The target is a protein containing a VRR-NUC domain, and the sequence used here may be just one domain of it. The binder is a nanobody, numbered sequentially along its chain rather than by an antibody scheme.

Target sequence: MIRERDIEAKVVALAKKAGWLSYKFVSPSQRGVPDRIFIRDGCVIFIEFKAPGKTPTPLQAATISKLRKADCTVHVCDSVESACNALWI

Starting nanobody: QVQLVESGGALVQPGGSLRLSCAASGFTLDSVDSRWYRQAPGKEREWVAGMMAGGKGTSYEDSVKGRFTISRDDARNTVYLQMNSLKPEDTAVYYCNVLLDNNYWGQGTQVTVSS

Computed backbone of the complex, before any changes:
């Protein structure tokens, strides 16, 4: 079975090779934030990773909606291919 | 229906310039990231340049920085790649690409840099 952590690990490695800074994104006071932030040349992309076919929890979806309303780019990715597409790889 | 149509590819001498166009239909380019990729003979397709939705930022592959510029004309719903100081190693088929519900690609336009 392909797990979320396996997808995330592979994507992080590919993103770093392609020149993206990558950080785990954690908010001590707010739950449901996306898993990682990726930065290249001032371009900022948040990614929430999921196992294949899985979707965000209601809390995660609400937090993602807030970030998008604040004009942030947030993708939900359940495969290496979809995450690489989101990161211009 | 979503469509991307590239144009502007040509044969040019080293040091020359070209502007590639990618006309989009079925969606508004301003609402998505726009990207240019290229594929040289015998090589894998590689990313060249990207522009974030709303023009929030641009990024370039290292070998084209300072030579290529991505831009967008919202009235024409068209994204451009201005290519200056072209080198033989820039020879490739150039593709525009967007990610909506799916990953959409144009048919490609051939750029050849040769004396």
């Amino acid at each position: 079975m392909i797990r979320e952590r396996d997808i995330e690990a592979k994507v992080v490695a590919l993103a770093k090779k392609a020149g993206w800074l990558s950080y785990k994104f954690v908010s001590p006071s707010q739950r449901g934030v996306p898993d990682r932030i990726f930065i290249r040349d001032g371009c900022v992309i948040f990614i929430e990773f999921k196992a294949p076919g899985k979707t965000p929890t209601p809390l995660q979806a609400a937090t993602i909606s807030k970030l998008r309303k604040a004009d942030c780019t947030v993708h939900v990715c359940d495969s290496v291919e979809s995450a690489c597409n989101a990161l211009w790889i | 229906q979503v469509q991307l149509v590239e144009s502007g590819g040509a044969l040019v001498q080293p040091g020359g310039s070209l502007r590639l166009s990618c006309a989009a239909s079925g969606f508004t380019l301003d609402s998505v990231d726009s990207r240019w990729y290229r594929q040289a003979p015998g090589k894998e397709r590689e990313w060249v340049a990207g522009m974030m939705a709303g023009g929030k930022g641009t990024s370039y592959e290292d070998s084209v920085k300072g030579r290529f510029t991505i831009s967008r004309d919202d009235a024409r719903n068209t994204v451009y790649l201005q290519m200056n100081s072209l080198k033989p190693e820039d020879t490739a088929v150039y593709y525009c690409n967007v990610l909506l519900d799916n990953n959409y690609w144009g048919q490609g336009t051939q750029v050849t840099v040769s004396s």

The site spans target strands (Arg40, Cys43 to Ile45, His75), helices (Arg68, Asn85, Ala86) and loops (Asp41, Asp71 to Thr73, Trp88, Ile89). At the start, the nanobody's Asp33, Arg35, Trp47, Met52 and Ser59 gather around the target's Trp88, while CDR3 meets Asn85 and Ala86. Nothing here is measured in the lab; every structure and outcome is a computed prediction. Each round mutates the working design, the best one so far, and is compared with it.

## Round 1: position 35

With Arg35Asp in CDR1, predicted binding is far weaker. Arginine lies against the target's Trp88 and hydrogen bonds to the backbone of Asn85, whereas the variant cannot be placed with confidence. A short, negatively charged side chain is probably a poor neighbour for the indole ring. Arg35 stays.

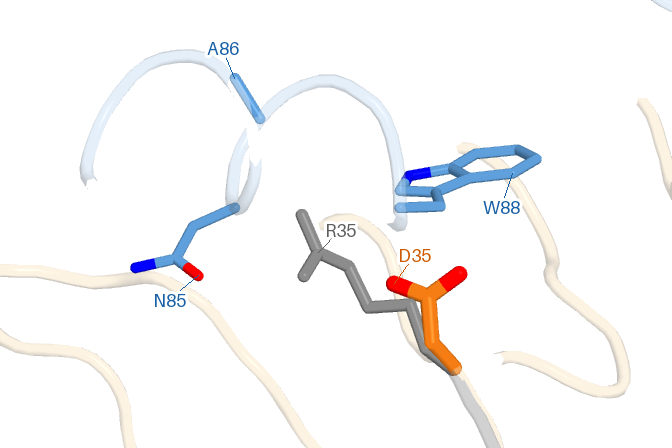
Arg35Asp laid onto the earlier pose near target Asn85, Ala86 and Trp88, with the old side chain gray, the new one orange and target residues blue. Dashes in these pictures mark polar contacts in a single prediction; only those that persist from model to model count as bonds in the text.

## Round 2: position 56

Lys56Arg in CDR2 is predicted to be tolerated, ranking about the same. Both residues touch the target's Asp71 and hydrogen bond to its backbone. Arginine gives up the salt bridge to Asp71 for a hydrogen bond to Thr73, apparently an even trade, and Lys56 is retained.

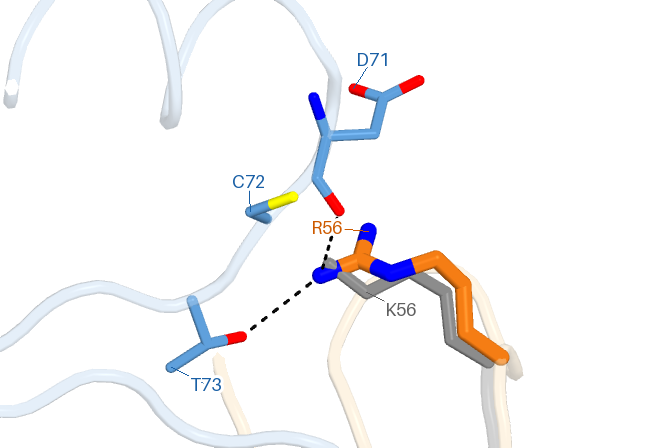
Lys56Arg with target Asp71, Cys72 and Thr73.

## Round 3: positions 52 and 54

Met52Leu and Gly54Asn, both in CDR2, together rank higher. Leucine keeps methionine's contacts with the target's Cys43 and Trp88 and adds Ile45, a hydrophobic patch that suits it. Asn54 hydrogen bonds to the backbone of Asp71, where glycine made no lasting contact, while the binder's Lys56 loses its hydrogen bond and salt bridge to that residue. The round cannot divide the credit, and both mutations enter the working design.

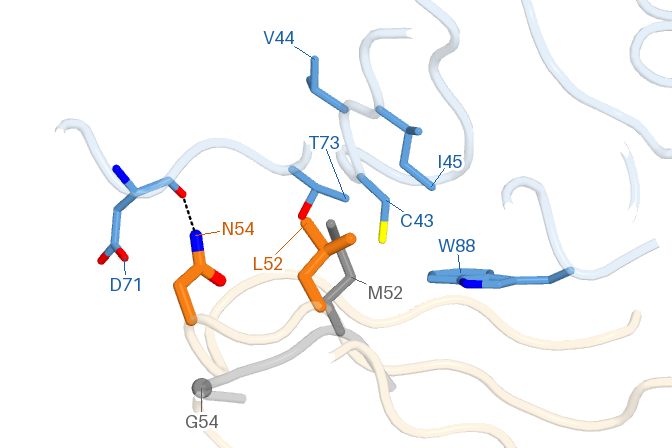
Met52Leu and Gly54Asn with target Cys43, Ile45, Asp71 and Trp88.

## Round 4: positions 52 and 54

Leu52Met with Asn54Lys leaves predicted affinity essentially unchanged. Methionine now reaches the same target residues as leucine, including Ile45, so that contact is not peculiar to leucine. Lys54 only grazes Asp71, but the binder's Lys56 recovers the backbone hydrogen bond there, which may compensate. Leu52 and Asn54 remain.

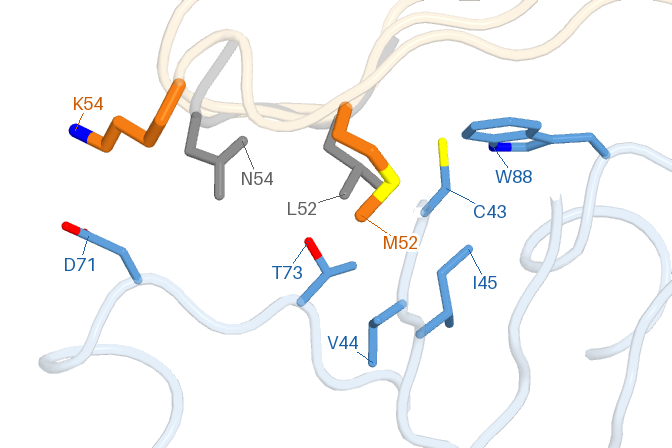
Leu52Met and Asn54Lys with target Cys43, Ile45, Asp71 and Trp88.

## Round 5: position 53

Ala53Arg in CDR2 increases predicted affinity. Alanine had no steady partner, but arginine forms a salt bridge with the target's Asp71 and hydrogen bonds to the backbones of Arg68 and Cys72. A long, positively charged donor is a natural match for a carboxylate with backbone carbonyls nearby.

Elsewhere, the binder's Asp33 settles against Thr73 and Leu99 against His75, while the hydrogen bonds from Asp33 to Trp88 and from Asn54 to Asp71 disappear. Arg53 is carried forward.

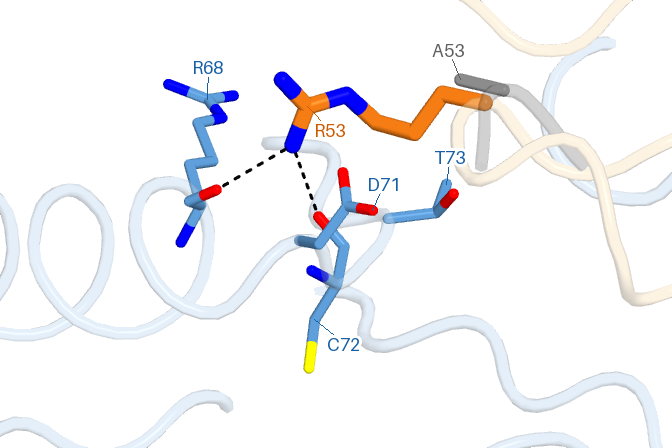
Ala53Arg with target Arg68, Asp71, Cys72 and Thr73.

## Round 6: positions 35 and 99

Arg35Leu in CDR1 with Leu99Val in CDR3 ranks lower. Leu35 still lies on the target's Trp88 but cannot make arginine's hydrogen bonds to Asn85. Val99 only brushes His75, Asn85 and Ala86, which leucine packed against.

The binder's Asp33 also leaves Thr73 and Arg53 loses Arg68, although the hydrogen bonds from Asp33 to Trp88 and Asn54 to Asp71 return. Two shorter side chains may leave this region loosely filled, but neither can be blamed alone. The pair is dropped.

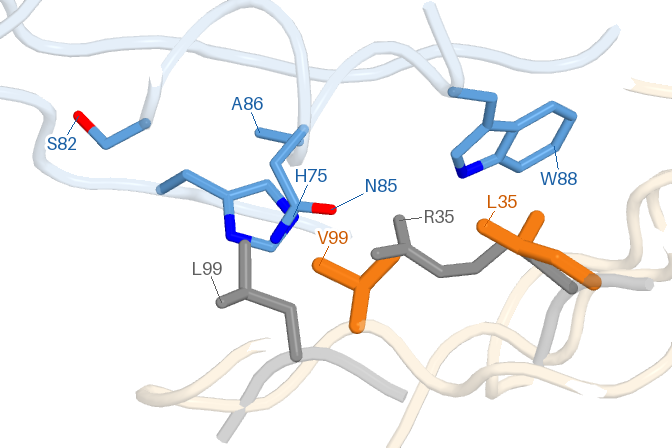
Arg35Leu and Leu99Val with target His75, Asn85, Ala86 and Trp88.

## Round 7: position 53

Arg53Phe is expected to hurt. The ring rests on the target's Asp71 and Cys72 but offers neither the salt bridge nor the backbone hydrogen bonds. The binder's Asp33, Arg35 and Leu52 also lose contacts. Since both alanine and phenylalanine rank below arginine, charge and hydrogen bonding seem to matter more here than bulk. Arg53 stays.

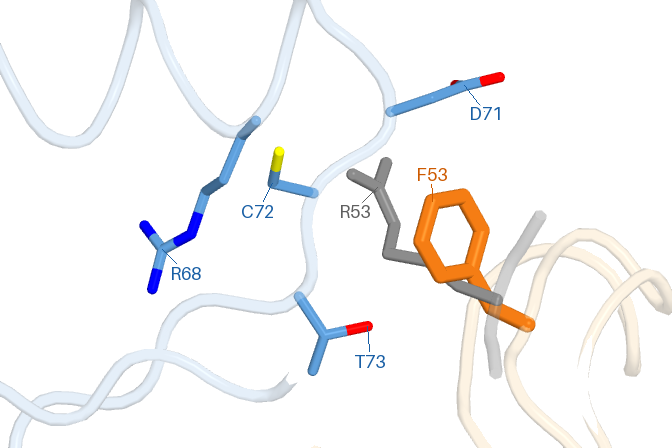
Arg53Phe with target Arg68, Asp71 and Cys72.

## Round 8: position 103

Asn103His in CDR3 lowers predicted affinity sharply. Histidine keeps asparagine's hydrogen bond to the target's Asn85 and adds packing, while the binder's Arg35 loses its bond to the Asn85 side chain. The ring may crowd this spot, though such modest changes hardly explain the size of the drop. Asn103 is kept.

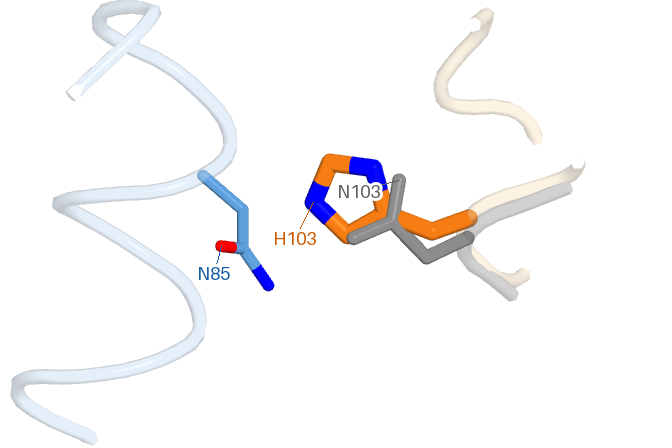
Asn103His with target Asn85.

## Round 9: position 59

Predicted binding is weaker with Ser59Thr in CDR2. Threonine preserves serine's hydrogen bonds to the target's Arg40 and Asp41 and its packing on Asp41 and Trp88, and it also presses on Arg40 and Cys43. The added contact brings no benefit, perhaps because there is little room for even a methyl group. Ser59 remains.

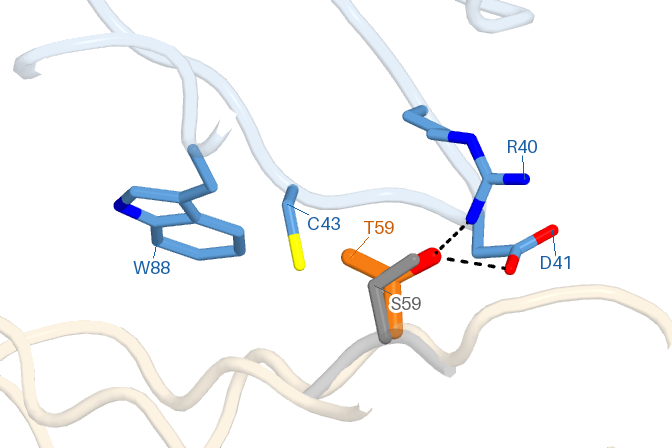
Ser59Thr with target Arg40, Asp41, Cys43 and Trp88.

## Round 10: positions 54 and 103

The combination of Asn54Leu and Asn103Gln ranks lower. Leu54 packs against the target's Asp71, which asparagine now only skims, placing a nonpolar group beside a charge. Gln103 keeps the hydrogen bond to Asn85 and adds packing, as histidine did. The binder's Arg35 again loses a bond to Asn85, and Asp33 loses Thr73. Either mutation could be responsible, and neither is kept.

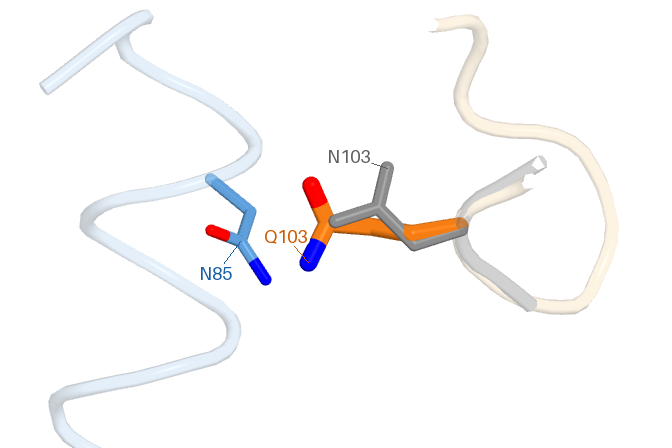
Asn103Gln with target Asn85.

## Round 11: position 59

Ser59Trp is predicted to be severely damaging. No reliable pose emerges to replace the one in which serine sits among the target's Arg40, Asp41 and Trp88. If threonine is already a squeeze, an indole probably cannot fit at all, and it also removes the hydroxyl. The working design is unchanged.

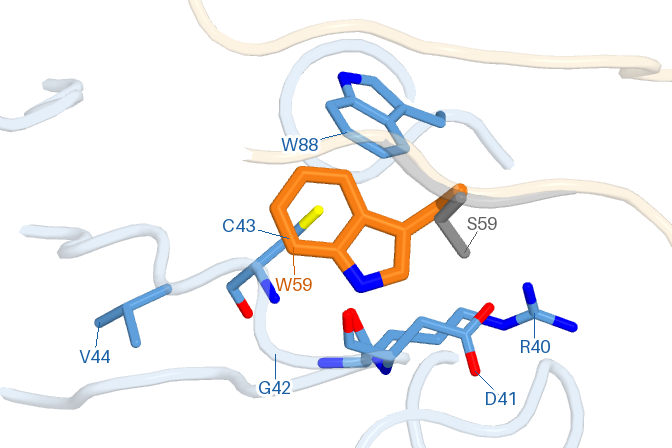
Ser59Trp laid onto the earlier pose near target Arg40, Asp41, Cys43 and Trp88.

## Round 12: positions 33 and 50

Asp33Leu in CDR1 with Gly50Val in CDR2 ranks far lower, and the complex is too uncertain to read new contacts from. In the working design, Asp33 hydrogen bonds to the target's Thr73 and packs against it and Trp88, while Gly50 just brushes Trp88. Losing the polar contact or crowding the tryptophan could each be the cause. Both mutations are discarded.

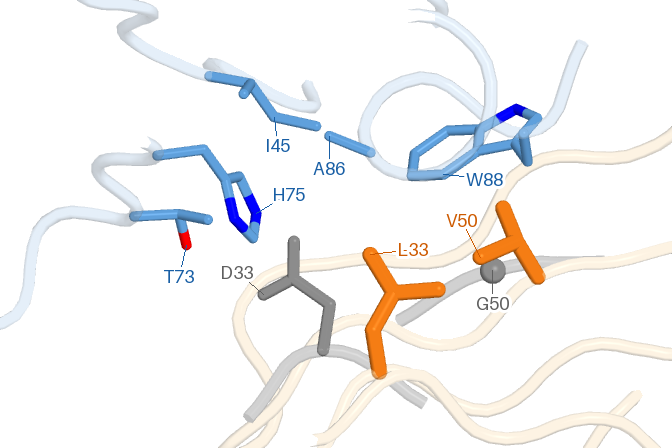
Asp33Leu and Gly50Val with target Ile45, Thr73, His75 and Trp88.

## Round 13: position 54

Asn54Gly, a return to the starting residue, makes predicted binding much weaker. Asparagine scarcely touches the target's Asp71, so little direct contact is lost. However, the binder's Arg53 loses its hydrogen bond to Cys72, Asp33 its packing on Thr73 and Arg35 a bond to Asn85, with only Lys56 gaining contact, at Asp71. Glycine may make the loop too flexible to hold Arg53 in place, which would also fit lysine's earlier tolerance here. Asn54 stays.

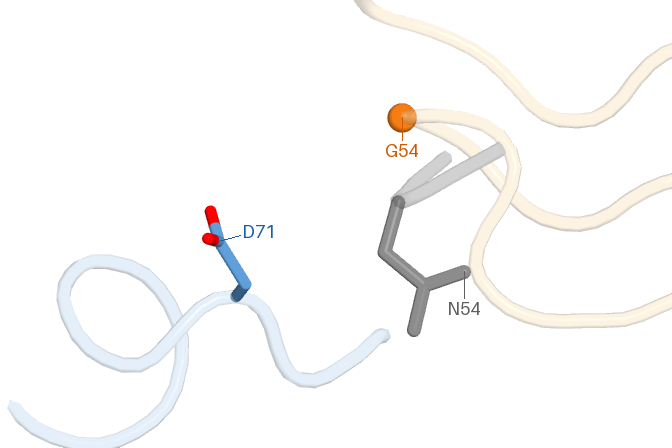
Asn54Gly with target Asp71.

## Round 14: position 103

Asn103Arg is expected to hurt badly. Arginine keeps the hydrogen bond to the target's Asn85, packs against it and reaches the backbone of Ile89. Meanwhile the binder's Arg35 loses a bond to Asn85, Leu52 loses Ile45 and Asp62 loses a salt bridge with Arg40. Every larger residue tried at 103 keeps the local hydrogen bond yet comes with losses elsewhere, suggesting that bulk here shifts the fit. Asn103 is retained.

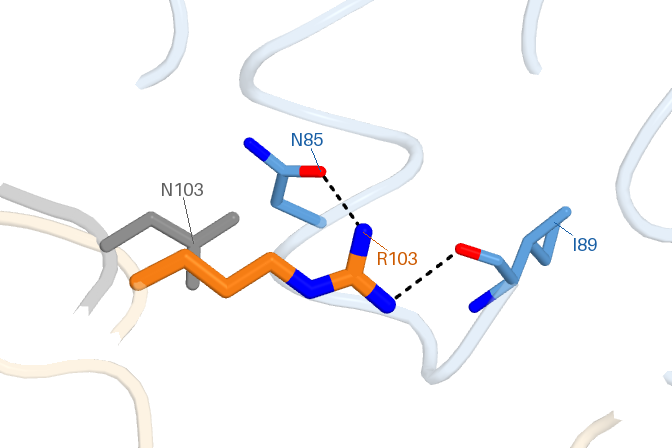
Asn103Arg with target Asn85 and Ile89.

## Round 15: position 33

Predicted affinity decreases steeply with Asp33Thr, and the variant has no dependable pose. Threonine can hydrogen bond, but it is neutral and branches close to the backbone, so it may not reproduce aspartate's fit against the target's Thr73 and Trp88. Changing this position alone is enough to lose the predicted arrangement, and Asp33 stays.

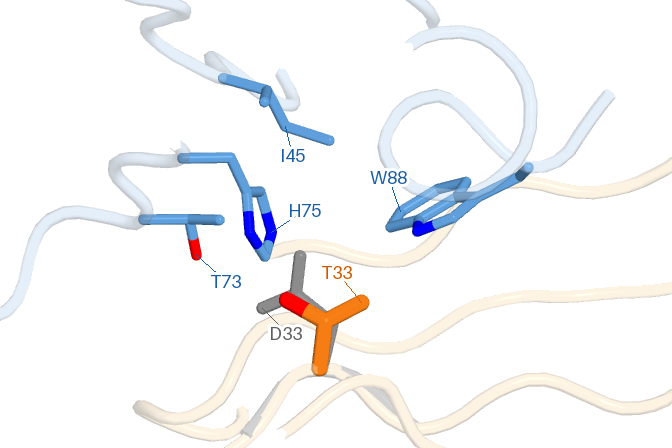
Asp33Thr laid onto the earlier pose near target Ile45, Thr73, His75 and Trp88.

## Round 16: positions 59 and 97

Ser59Glu with Asn97Leu in CDR3 ranks far lower and gives no trustworthy complex. Glutamate would bring extra length and a negative charge beside the target's Asp41, where serine hydrogen bonds. That fits the other results at 59, but the loss of Asn97, which lightly touches Asn85, could also contribute. Neither mutation is adopted.

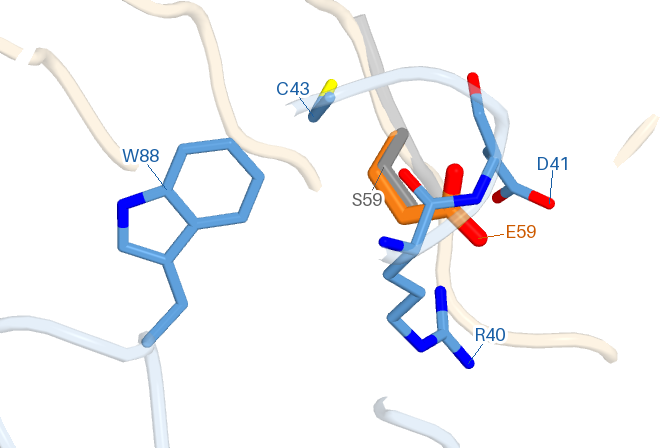
Ser59Glu laid onto the earlier pose near target Arg40, Asp41, Cys43 and Trp88.

## Round 17: position 50

Gly50Met is predicted to be highly damaging, again leaving the binding mode unresolved. Glycine makes only glancing contact with the target's Trp88, so its value is probably the space it leaves for the ring. The same crowding could apply to valine in round 12. Gly50 remains.

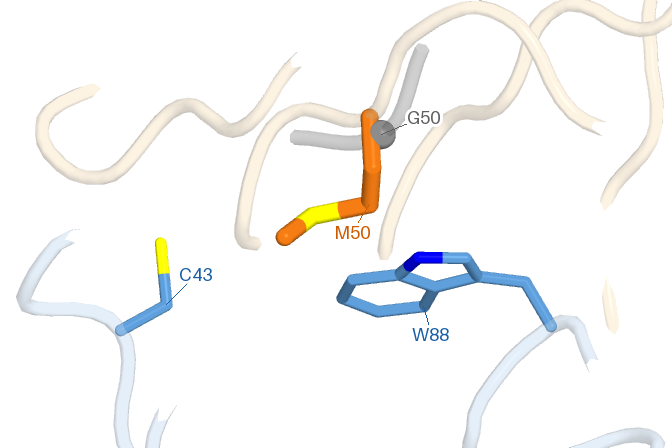
Gly50Met with target Cys43 and Trp88.

## Round 18: positions 35 and 99

Arg35Met with Leu99Val ranks higher. Methionine gives up arginine's hydrogen bonds to the target's Asn85 but stays against Trp88, and Val99 packs on His75 and Asn85 while letting go of Ala86. The binder's framework Tyr37 now meets Trp88 and Asn103 packs against Asn85, though Asp62 loses its salt bridge with Arg40.

This variant differs from that of round 6 only at position 35, so methionine is favored over leucine there. Its longer, unbranched chain may follow the indole as arginine's does, which neither leucine nor aspartate can easily copy. Val99 is never tested alone, so its own contribution is unknown. Both mutations are kept.

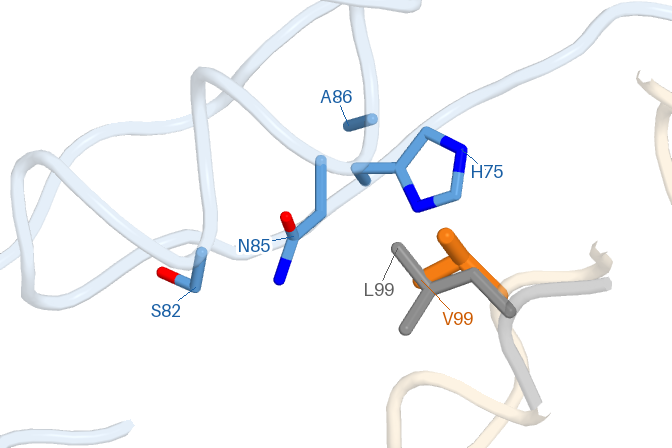
Leu99Val with target His75, Ser82, Asn85 and Ala86.

## What the target wants

The best design overall carries Arg35Met, Met52Leu, Ala53Arg, Gly54Asn and Leu99Val. It ranks far higher than the start, and its predicted interface is confident.

Final nanobody: QVQLVESGGALVQPGGSLRLSCAASGFTLDSVDSMWYRQAPGKEREWVAGMLRNGKGTSYEDSVKGRFTISRDDARNTVYLQMNSLKPEDTAVYYCNVVLDNNYWGQGTQVTVSS

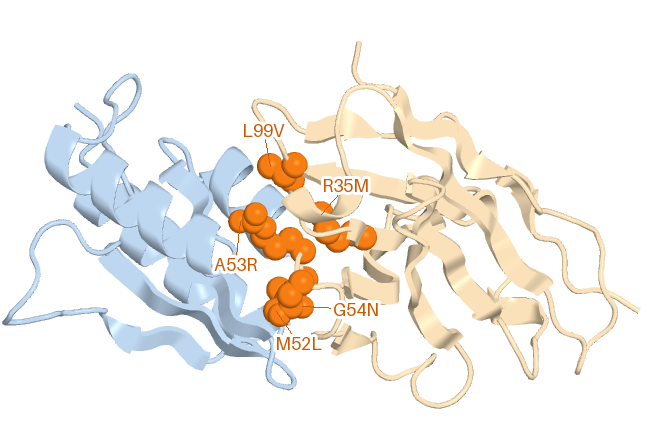
The final complex, with the target pale blue, the binder pale orange and side chains that differ from the start shown as orange spheres.

The predictions favor a close fit around the target's Trp88, supplied by the binder's Met35, Tyr37, Trp47 and Leu52, with Gly50 apparently leaving room. Position 35 does best with a long, flexible side chain and can do without hydrogen bonds to Asn85. Leucine at 52 also covers the target's Cys43 and Ile45, as methionine can, and valine at 99 lies against His75 and Asn85.

Around that core, they favor specific polar partners: the binder's Asp33 for the target's Thr73, Arg53 for Asp71 and the Cys72 backbone, a small Ser59 for Asp41, and a compact Asn103 for Asn85. Asn54 seems to help indirectly by supporting its loop. The binder's Lys65 keeps a salt bridge with Asp41, though its importance is untested.

The predictions argue against added bulk at binder positions 50, 59 and 103, replacing Asp33, aspartate at 35, and an aromatic ring in place of Arg53 or glycine beside it at 54. An extra local contact is not enough to raise predicted affinity, and the side chains favored are those that appear to let their neighbours stay seated on the target.